A phenylalanine sits in a loop at the very end of the target chain, and the starting nanobody surrounds it with side chains from its framework and all three CDRs. The target is a resolvase/invertase-type recombinase catalytic domain-containing protein from Bacillota. Every structure and every effect on binding described here is computed, not measured.

Target sequence: MEKYGYIRVSTKDQNPERQSAAFEKYGIRSENVYLDKASGKNFERPAYQKMLKMVKKGDVITIKSIDRLGRNYGEILDQWRFITKDLSAGIEVLDIIILFI

Starting nanobody: EVQLVESGGGLVQAGGSLRLSCAASGRTDLTLLMGWFRQAPGKERTFVARITSAGLVTYYADSVKGRFTISRDNAKNTVYLQMNSLKPEDTAIYYCAALYLDPGLSITRYWGQGTQVTVSS

Co-folded model of the target and the binder:
């Protein structure tokens, strides 16, 4: 089982090292952290796609919030289904686990 | 929307085992997390265990680690709580809970009706 982290920075958050360090505390190796930067209205996610190619059955992807999977409800649901059903991998969303402590 | 129905509660002697079930229906592919909480008489509802929708990530309250196991059967949309080495302190109403992603990207917590577990010494 490998653990991956995915970061998508916006123009408001320009410090990816802080987010990468947080993932390291969560047990995610720095080489398994993938990062995309927002670039205008183009929402291509090359690092996300590279990460998905590395992910195997039983691996776990960690993201801060659900909106890292897409810009709208349909995209988020499609990516959630792809990761959990097609890839048979887990997703952990840090912002929602606090509701179940 | 999602509906949650618990079953499997009952009376058991200390040291015994019990398995709770939580059947989910409705738009279950929009549930991000499911889990169990419990409420002892005169106390607040507290977290017991949680499991992700793929069933690959689990987390437990310290008081139940090593004794309780959460699992799920995705074909049945059902989450289980296997409770072993039960203690009188485990006596409570056990509630199934789910975090549901709404179309507006807000997250709503849904509760089941609860099932009573009573552990006698």
């Amino acid at each position: 089982m490998e653990k991956y982290g995915y970061i998508r920075v916006s123009t408001k958050d320009q410090n990816p090292e802080r987010q990468s360090a947080a993932f390291e505390k969560y047990g995610i190796r720095s080489e398994n952290v993938y990062l995309d930067k927002a670039s205008g209205k183009n929402f291509e996610r090359p690092a996300y796609q590279k990460m998905l190619k590395m992910v195997k059955k039983g691996d776990v992807i960690t993201i801060k919030s659900i909106d890292r999977l897409g810009r709208n409800y349909g995209e988020i649901l499609d990516q959630w289904r792809f990761i959990t059903k097609d890839l048979s991998a887990g997703i952990e969303v840090l912002d929602i686990i606090i509701l179940f402590i | 929307e999602v509906q949650l129905v618990e079953s499997g509660g009952g009376l058991v002697q200390a040291g015994g085992s019990l398995r709770l079930s939580c059947a989910a229906s409705g738009r279950t592919d929009l549930t991000l997390l499911m889990g169990w909480f419990r409420q002892a008489p005169g106390k607040e509802r507290t977290f017991v265990a949680r499991i992700t929708s793929a069933g690959l990530v689990t987390y437990y309250a310290d008081s139940v680690k090593g004794r309780f196991t959460i699992s799920r059967d995705n074909a049945k949309n059902t989450v289980y709580l296997q409770m072993n080495s039960l203690k009188p302190e485990d006596t409570a109403i056990y509630y199934c809970a789910a975090l549901y992603l709404d179309p507006g990207l807000s997250i709503t917590r849904y509760w089941g009706q609860g099932t009573q577990v009573t552990v006698s010494s």

Numbering runs sequentially along each chain rather than by an antibody scheme, and residues belong to the binder unless marked as the target's. That phenylalanine is target F100. The site also takes in the target's helical I66, Y73, W80 and I96, and its strand residues V60 and E92.

The first round pairs R27G in CDR1 with A54T in CDR2. R27 has no steady partner, and A54 only grazes target A89 and G90. Predicted affinity improves over the starting design, and both substitutions are kept. T54 rests against target T84 and L30 gains target W80, although some CDR3 contacts lapse. Threonine may fill the space better, but the two effects cannot be separated.

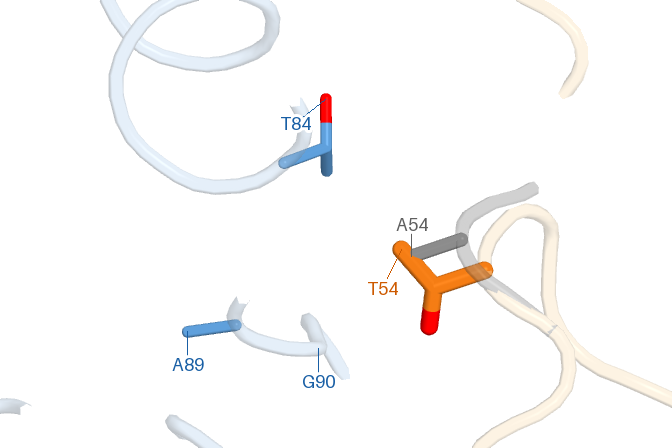
A54T beside target T84, A89 and G90, with the old side chain gray, the new one orange and target residues blue. Dashes in these pictures mark polar contacts in a single prediction; a bond that most other predictions lack is treated as absent in the text.

Next come L33R and G35F in CDR1. L33 lies against target I96 and F100, while G35 just brushes the latter. Built from the running best, this variant is predicted to be the far weaker binder and is dropped. It cannot be placed reliably on the target. A buried charge, a ring where only a glycine stood, or both could be responsible.

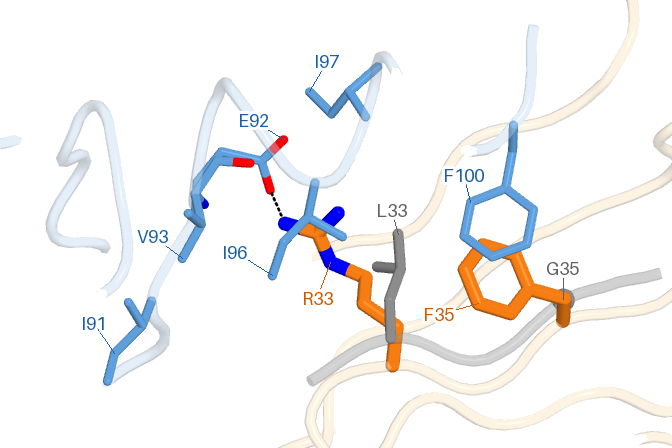
L33R and G35F near target I96, I97 and F100.

L32V and L33S shrink neighbouring CDR1 leucines, which touch target W80 and I96, and target I96 and F100, respectively. If they go ahead, the running best is expected to be much the better binder, so it stays. V32 keeps its partners, but S33 loses target I96. R50 gives up its hydrogen bond to the backbone of target F100 and pairs with target E92, while D29 loses its salt bridge to target R81. Less hydrophobic bulk probably lets the interface shift.

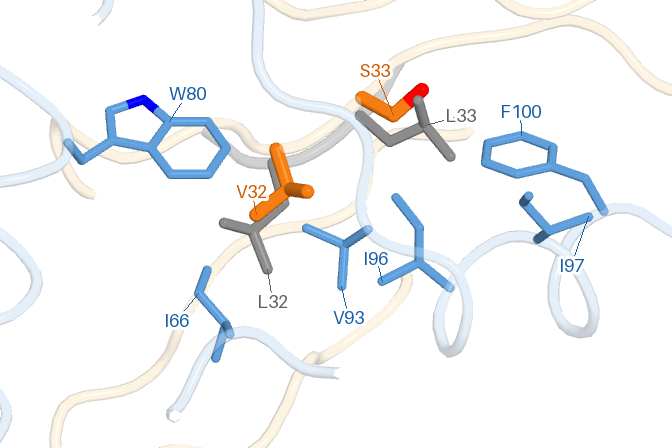
L32V and L33S with target W80, I96 and F100.

The following round combines T54A with A97I in CDR3. T54 contacts target T84, and A97 target F100. Predicted affinity falls below that of the running best, and neither is kept. Both positions retain their partners, but R50 loses its backbone hydrogen bond and F47 loses target I101. Isoleucine may crowd target F100, though removing the threonine could also contribute.

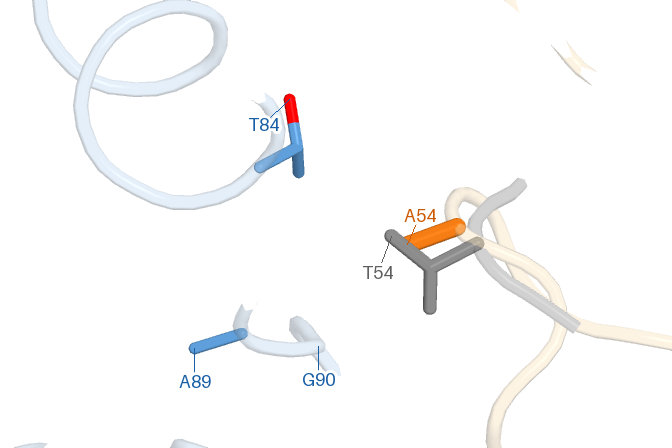
T54A beside target T84, A89 and G90.

L56I alters a CDR2 leucine lying against target G58 and A89. The variant is modelled as neither stronger nor weaker and is not adopted. Isoleucine meets the same residues, suggesting that these small loop residues accept either shape.

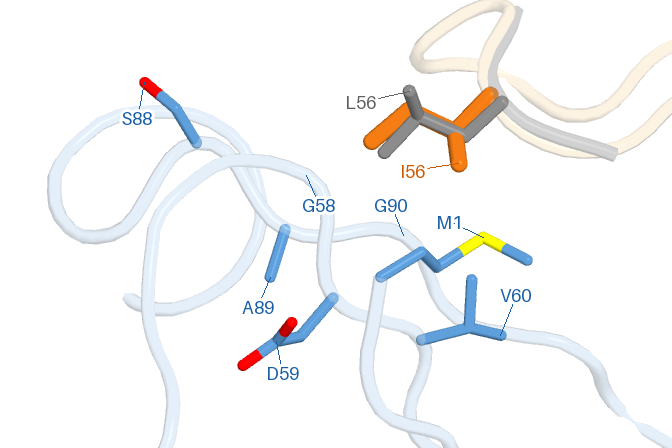
L56I with target G58, A89 and their neighbours.

L32I makes the same exchange where leucine meets target W80 and I96. Here the running best is predicted to remain the better binder, and it stands. I32 keeps both partners and CDR3 even gains contacts, so the contacts do not explain the loss. Branching next to the backbone, which valine shares, may fit this spot poorly.

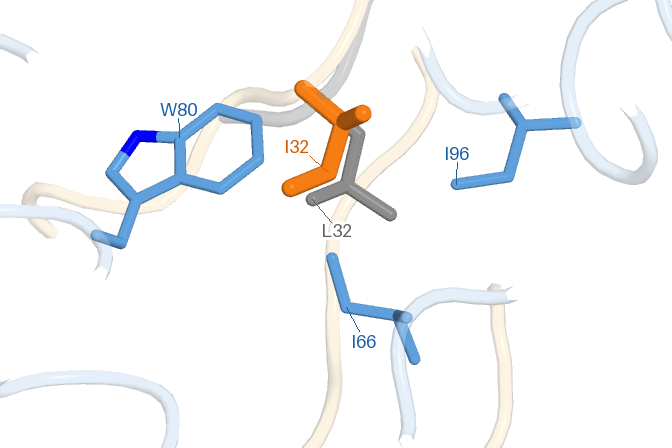
L32I among target I66, W80 and I96.

V57A trims a CDR2 valine that rests on target V60. Computed affinity diminishes, and valine is retained. A57 touches target E92 instead, and Y59 hydrogen-bonds to that glutamate, while R50 loses its bond to the backbone of target F100. The valine pair probably helps hold CDR2 in position.

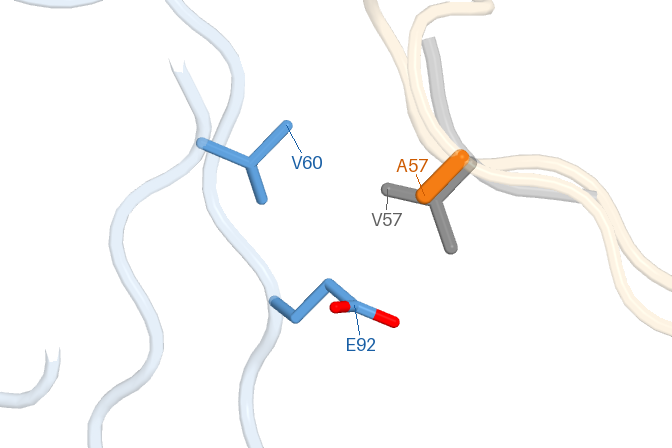
V57A beside target V60 and E92.

D102F and L105I both fall in CDR3, where D102 skims target Y73 and L105 contacts target N72 and Y73. The variant is predicted to be about as strong as the running best, which is left unchanged. F102 still only skims the tyrosine, and I105 trades it for target I76. R109 replaces R50 in bonding to the backbone of target F100. The added ring apparently finds little to bury itself against.

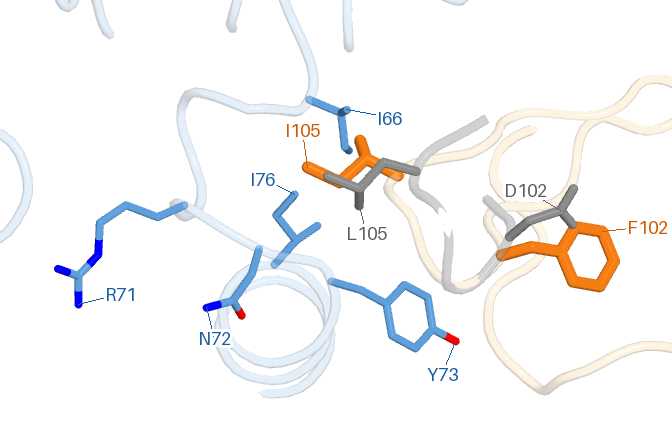
D102F and L105I near target N72, Y73 and I76.

T52G removes a CDR2 side chain that only lightly touches target I91. With it, the running best is expected to be outperformed, so G52 is carried forward. Glycine makes no steady contact, but L33 gains target I97. The extra room or backbone freedom may let the neighbouring loops settle closer.

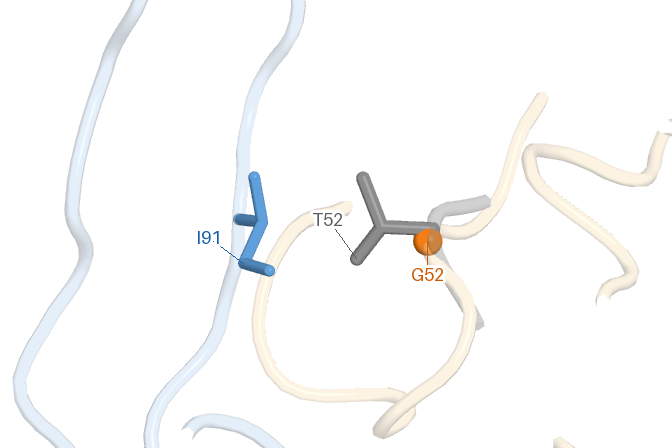
T52G beside target I91.

The next pair is D29L, at the CDR1 salt bridge to target R81, and P103E, at a CDR3 proline lying against target Y73. Predicted affinity holds about level, and neither is adopted. L29 merely grazes target Y73, and E103 keeps the proline's contact. Hydrogen bonds appear from the L30 backbone to target Y73 and from S53 to target W80. The salt bridge seems dispensable, unless these gains mask its loss.

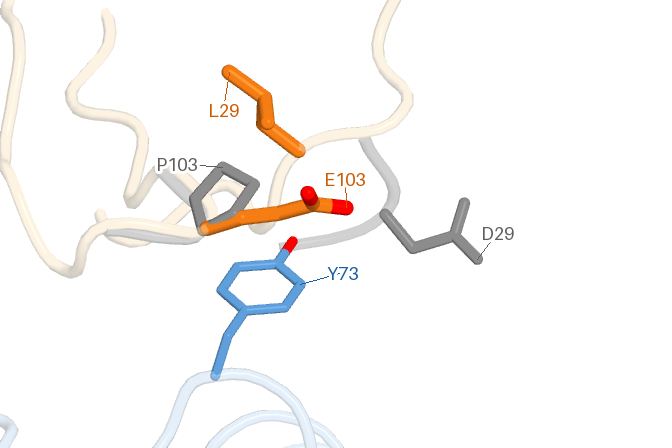
D29L and P103E near target Y73, with the old binder laid onto the new pose.

L105I is now tried alone, at a leucine that in this design touches target Y73 and I76. The variant is computed to be neither stronger nor weaker, so leucine stays. I105 meets target N72 and I76, and L101 gains target L77. Either aliphatic shape seems to serve here.

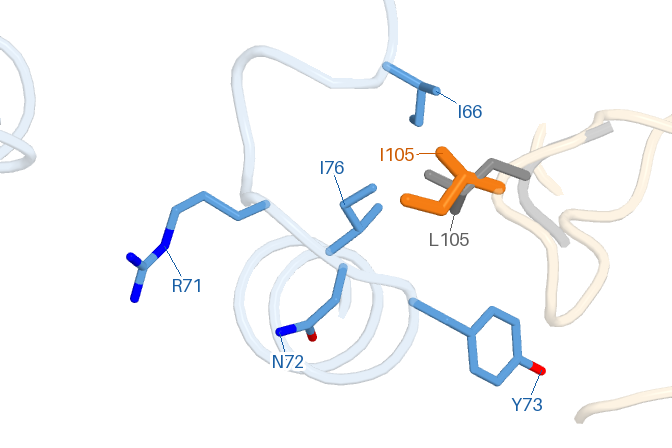
L105I with target N72, Y73 and I76.

L101R and D102E change the middle of CDR3, where L101 nestles against target I66 and Y73 and D102 brushes the tyrosine. The running best is predicted to be by far the better binder, and both are discarded. No dependable bound arrangement emerges. Since position 102 tolerated phenylalanine earlier, the likelier cause is arginine's charge on a hydrophobic patch, although it is not tested alone.

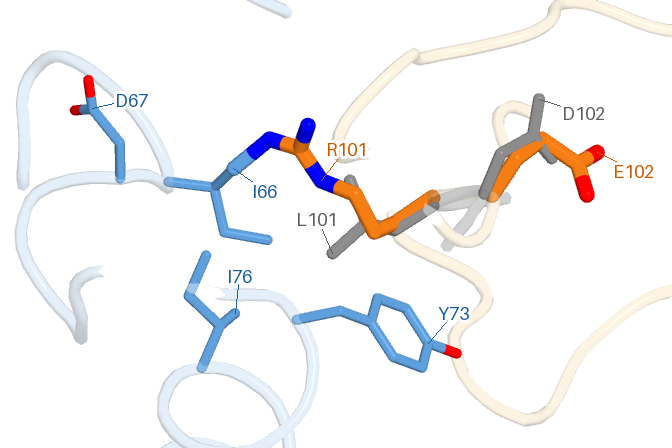
L101R and D102E near target I66, D67, Y73 and I76.

L56I returns alongside L99A in CDR3. L56 touches target G58 and A89, while the binder's L99 touches target I96, L99 and F100. Predicted affinity improves, and both join the running best. I56 keeps its partners and A99 retains only target F100, yet L32 gains target I66, L101 gains target L77, and S53 hydrogen-bonds to target W80. L56I was neutral on an earlier design, so L99A is the likelier contributor, perhaps by relieving crowding.

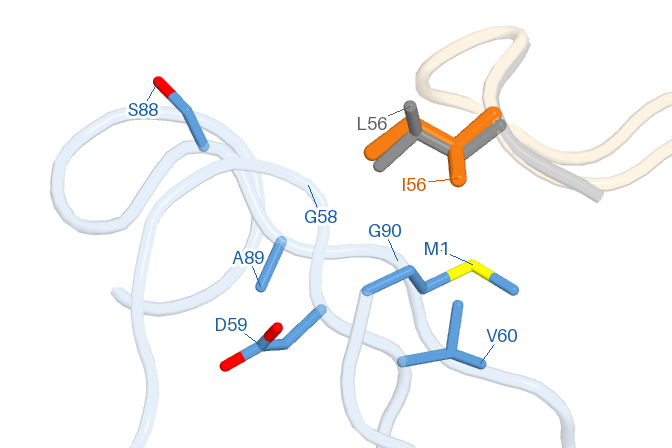
L56I with target G58, V60 and A89.

S53A removes the CDR2 hydroxyl that bonds to target W80. The variant is modelled as an equally good binder, and serine stays. A53 still lies against the tryptophan, so the hydrogen bond appears to add little, perhaps because water is as good a partner.

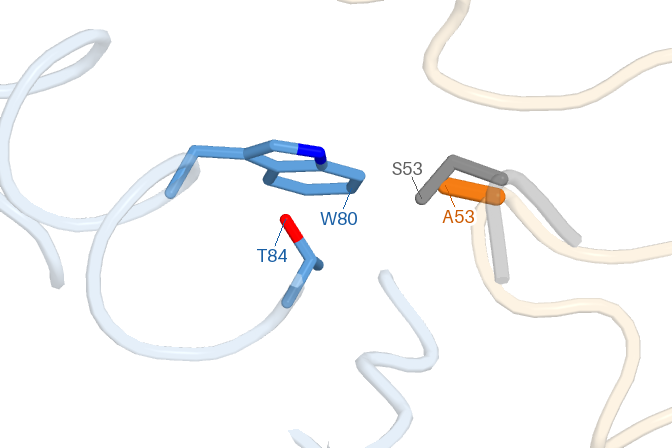
S53A beside target W80 and T84.

L32F and L33R revisit CDR1, where L32 touches target I66, W80 and I96, and L33 touches target I96, I97 and F100. The running best is expected to bind far better and is retained. The variant finds no trustworthy placement. Both designs containing R33 behave this way, which points to charge on a nonpolar surface, though F32 may also be too bulky.

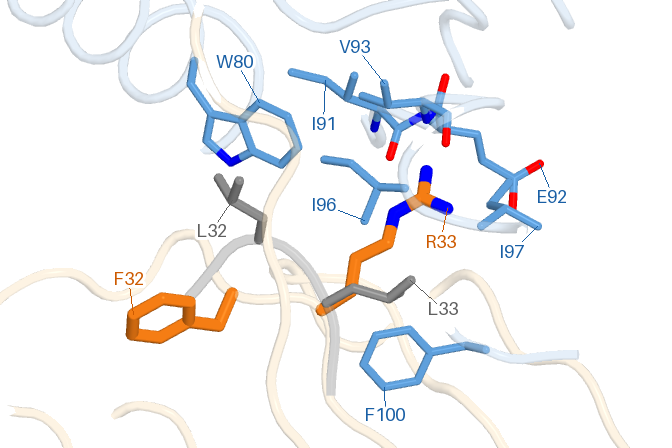
L32F and L33R near target W80, I96, I97 and F100, with the variant laid onto the earlier design's pose.

R109L replaces a CDR3 arginine that lies against target L99 and F100 and hydrogen-bonds to the former's backbone. Predicted affinity is essentially retained, and the running best is unchanged. L109 keeps both neighbours without the hydrogen bond, while some CDR1 and CDR2 contacts with target W80 and I66 lapse. Nonpolar contact may be most of what this position supplies.

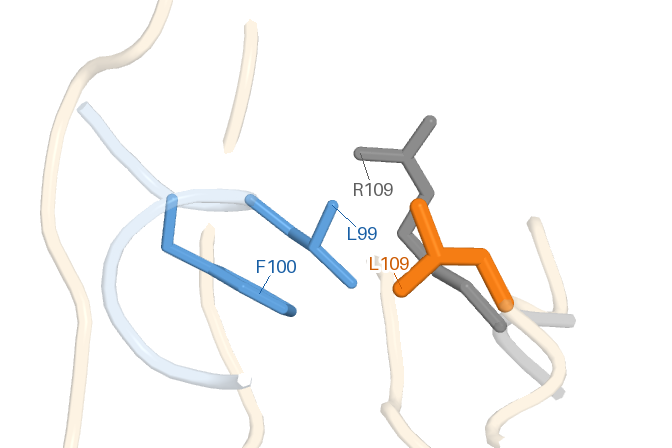
R109L beside target L99 and F100.

The best design overall carries R27G, T52G, A54T, L56I and L99A. It has a confidently modelled interface and is predicted to bind far better than the starting nanobody.

Final sequence: EVQLVESGGGLVQAGGSLRLSCAASGGTDLTLLMGWFRQAPGKERTFVARIGSTGIVTYYADSVKGRFTISRDNAKNTVYLQMNSLKPEDTAIYYCAAAYLDPGLSITRYWGQGTQVTVSS

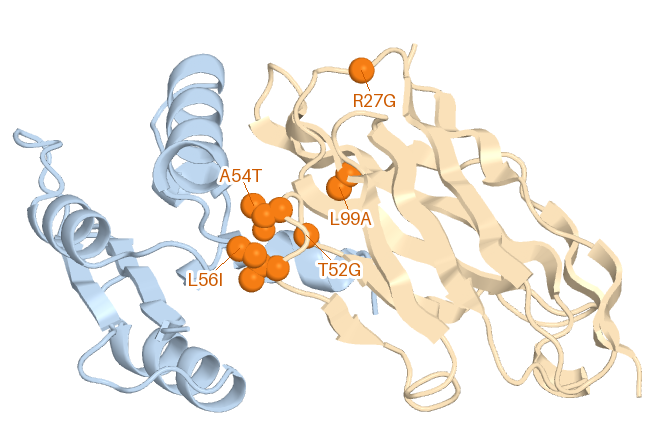
The final complex, with the target pale blue, the binder pale orange and side chains that differ from the start as orange spheres.

For this target, the predictions favor a closely fitted hydrophobic surface. Target F100 is enclosed by L33, F37, F47, R50, A97 and A99, with R50 also bonding to its backbone. Leucine is favored at 32 against target W80 and I96, at 33 against target I96 and I97, and at 101 against target I66 and Y73. Valine suits 57, opposite target V60. Small residues are favored at 52 and probably at 97 and 99, and the best design has threonine at 54 against target T84.

Positions 56 and 105 accept leucine or isoleucine, and the polar bonds made by D29, S53 and R109 look optional. The predictions argue against beta-branching at 32 and shrinking 57. They argue most strongly against designs that put arginine at 33 or 101 or cut down both leucines at 32 and 33, although each of those results comes from paired substitutions.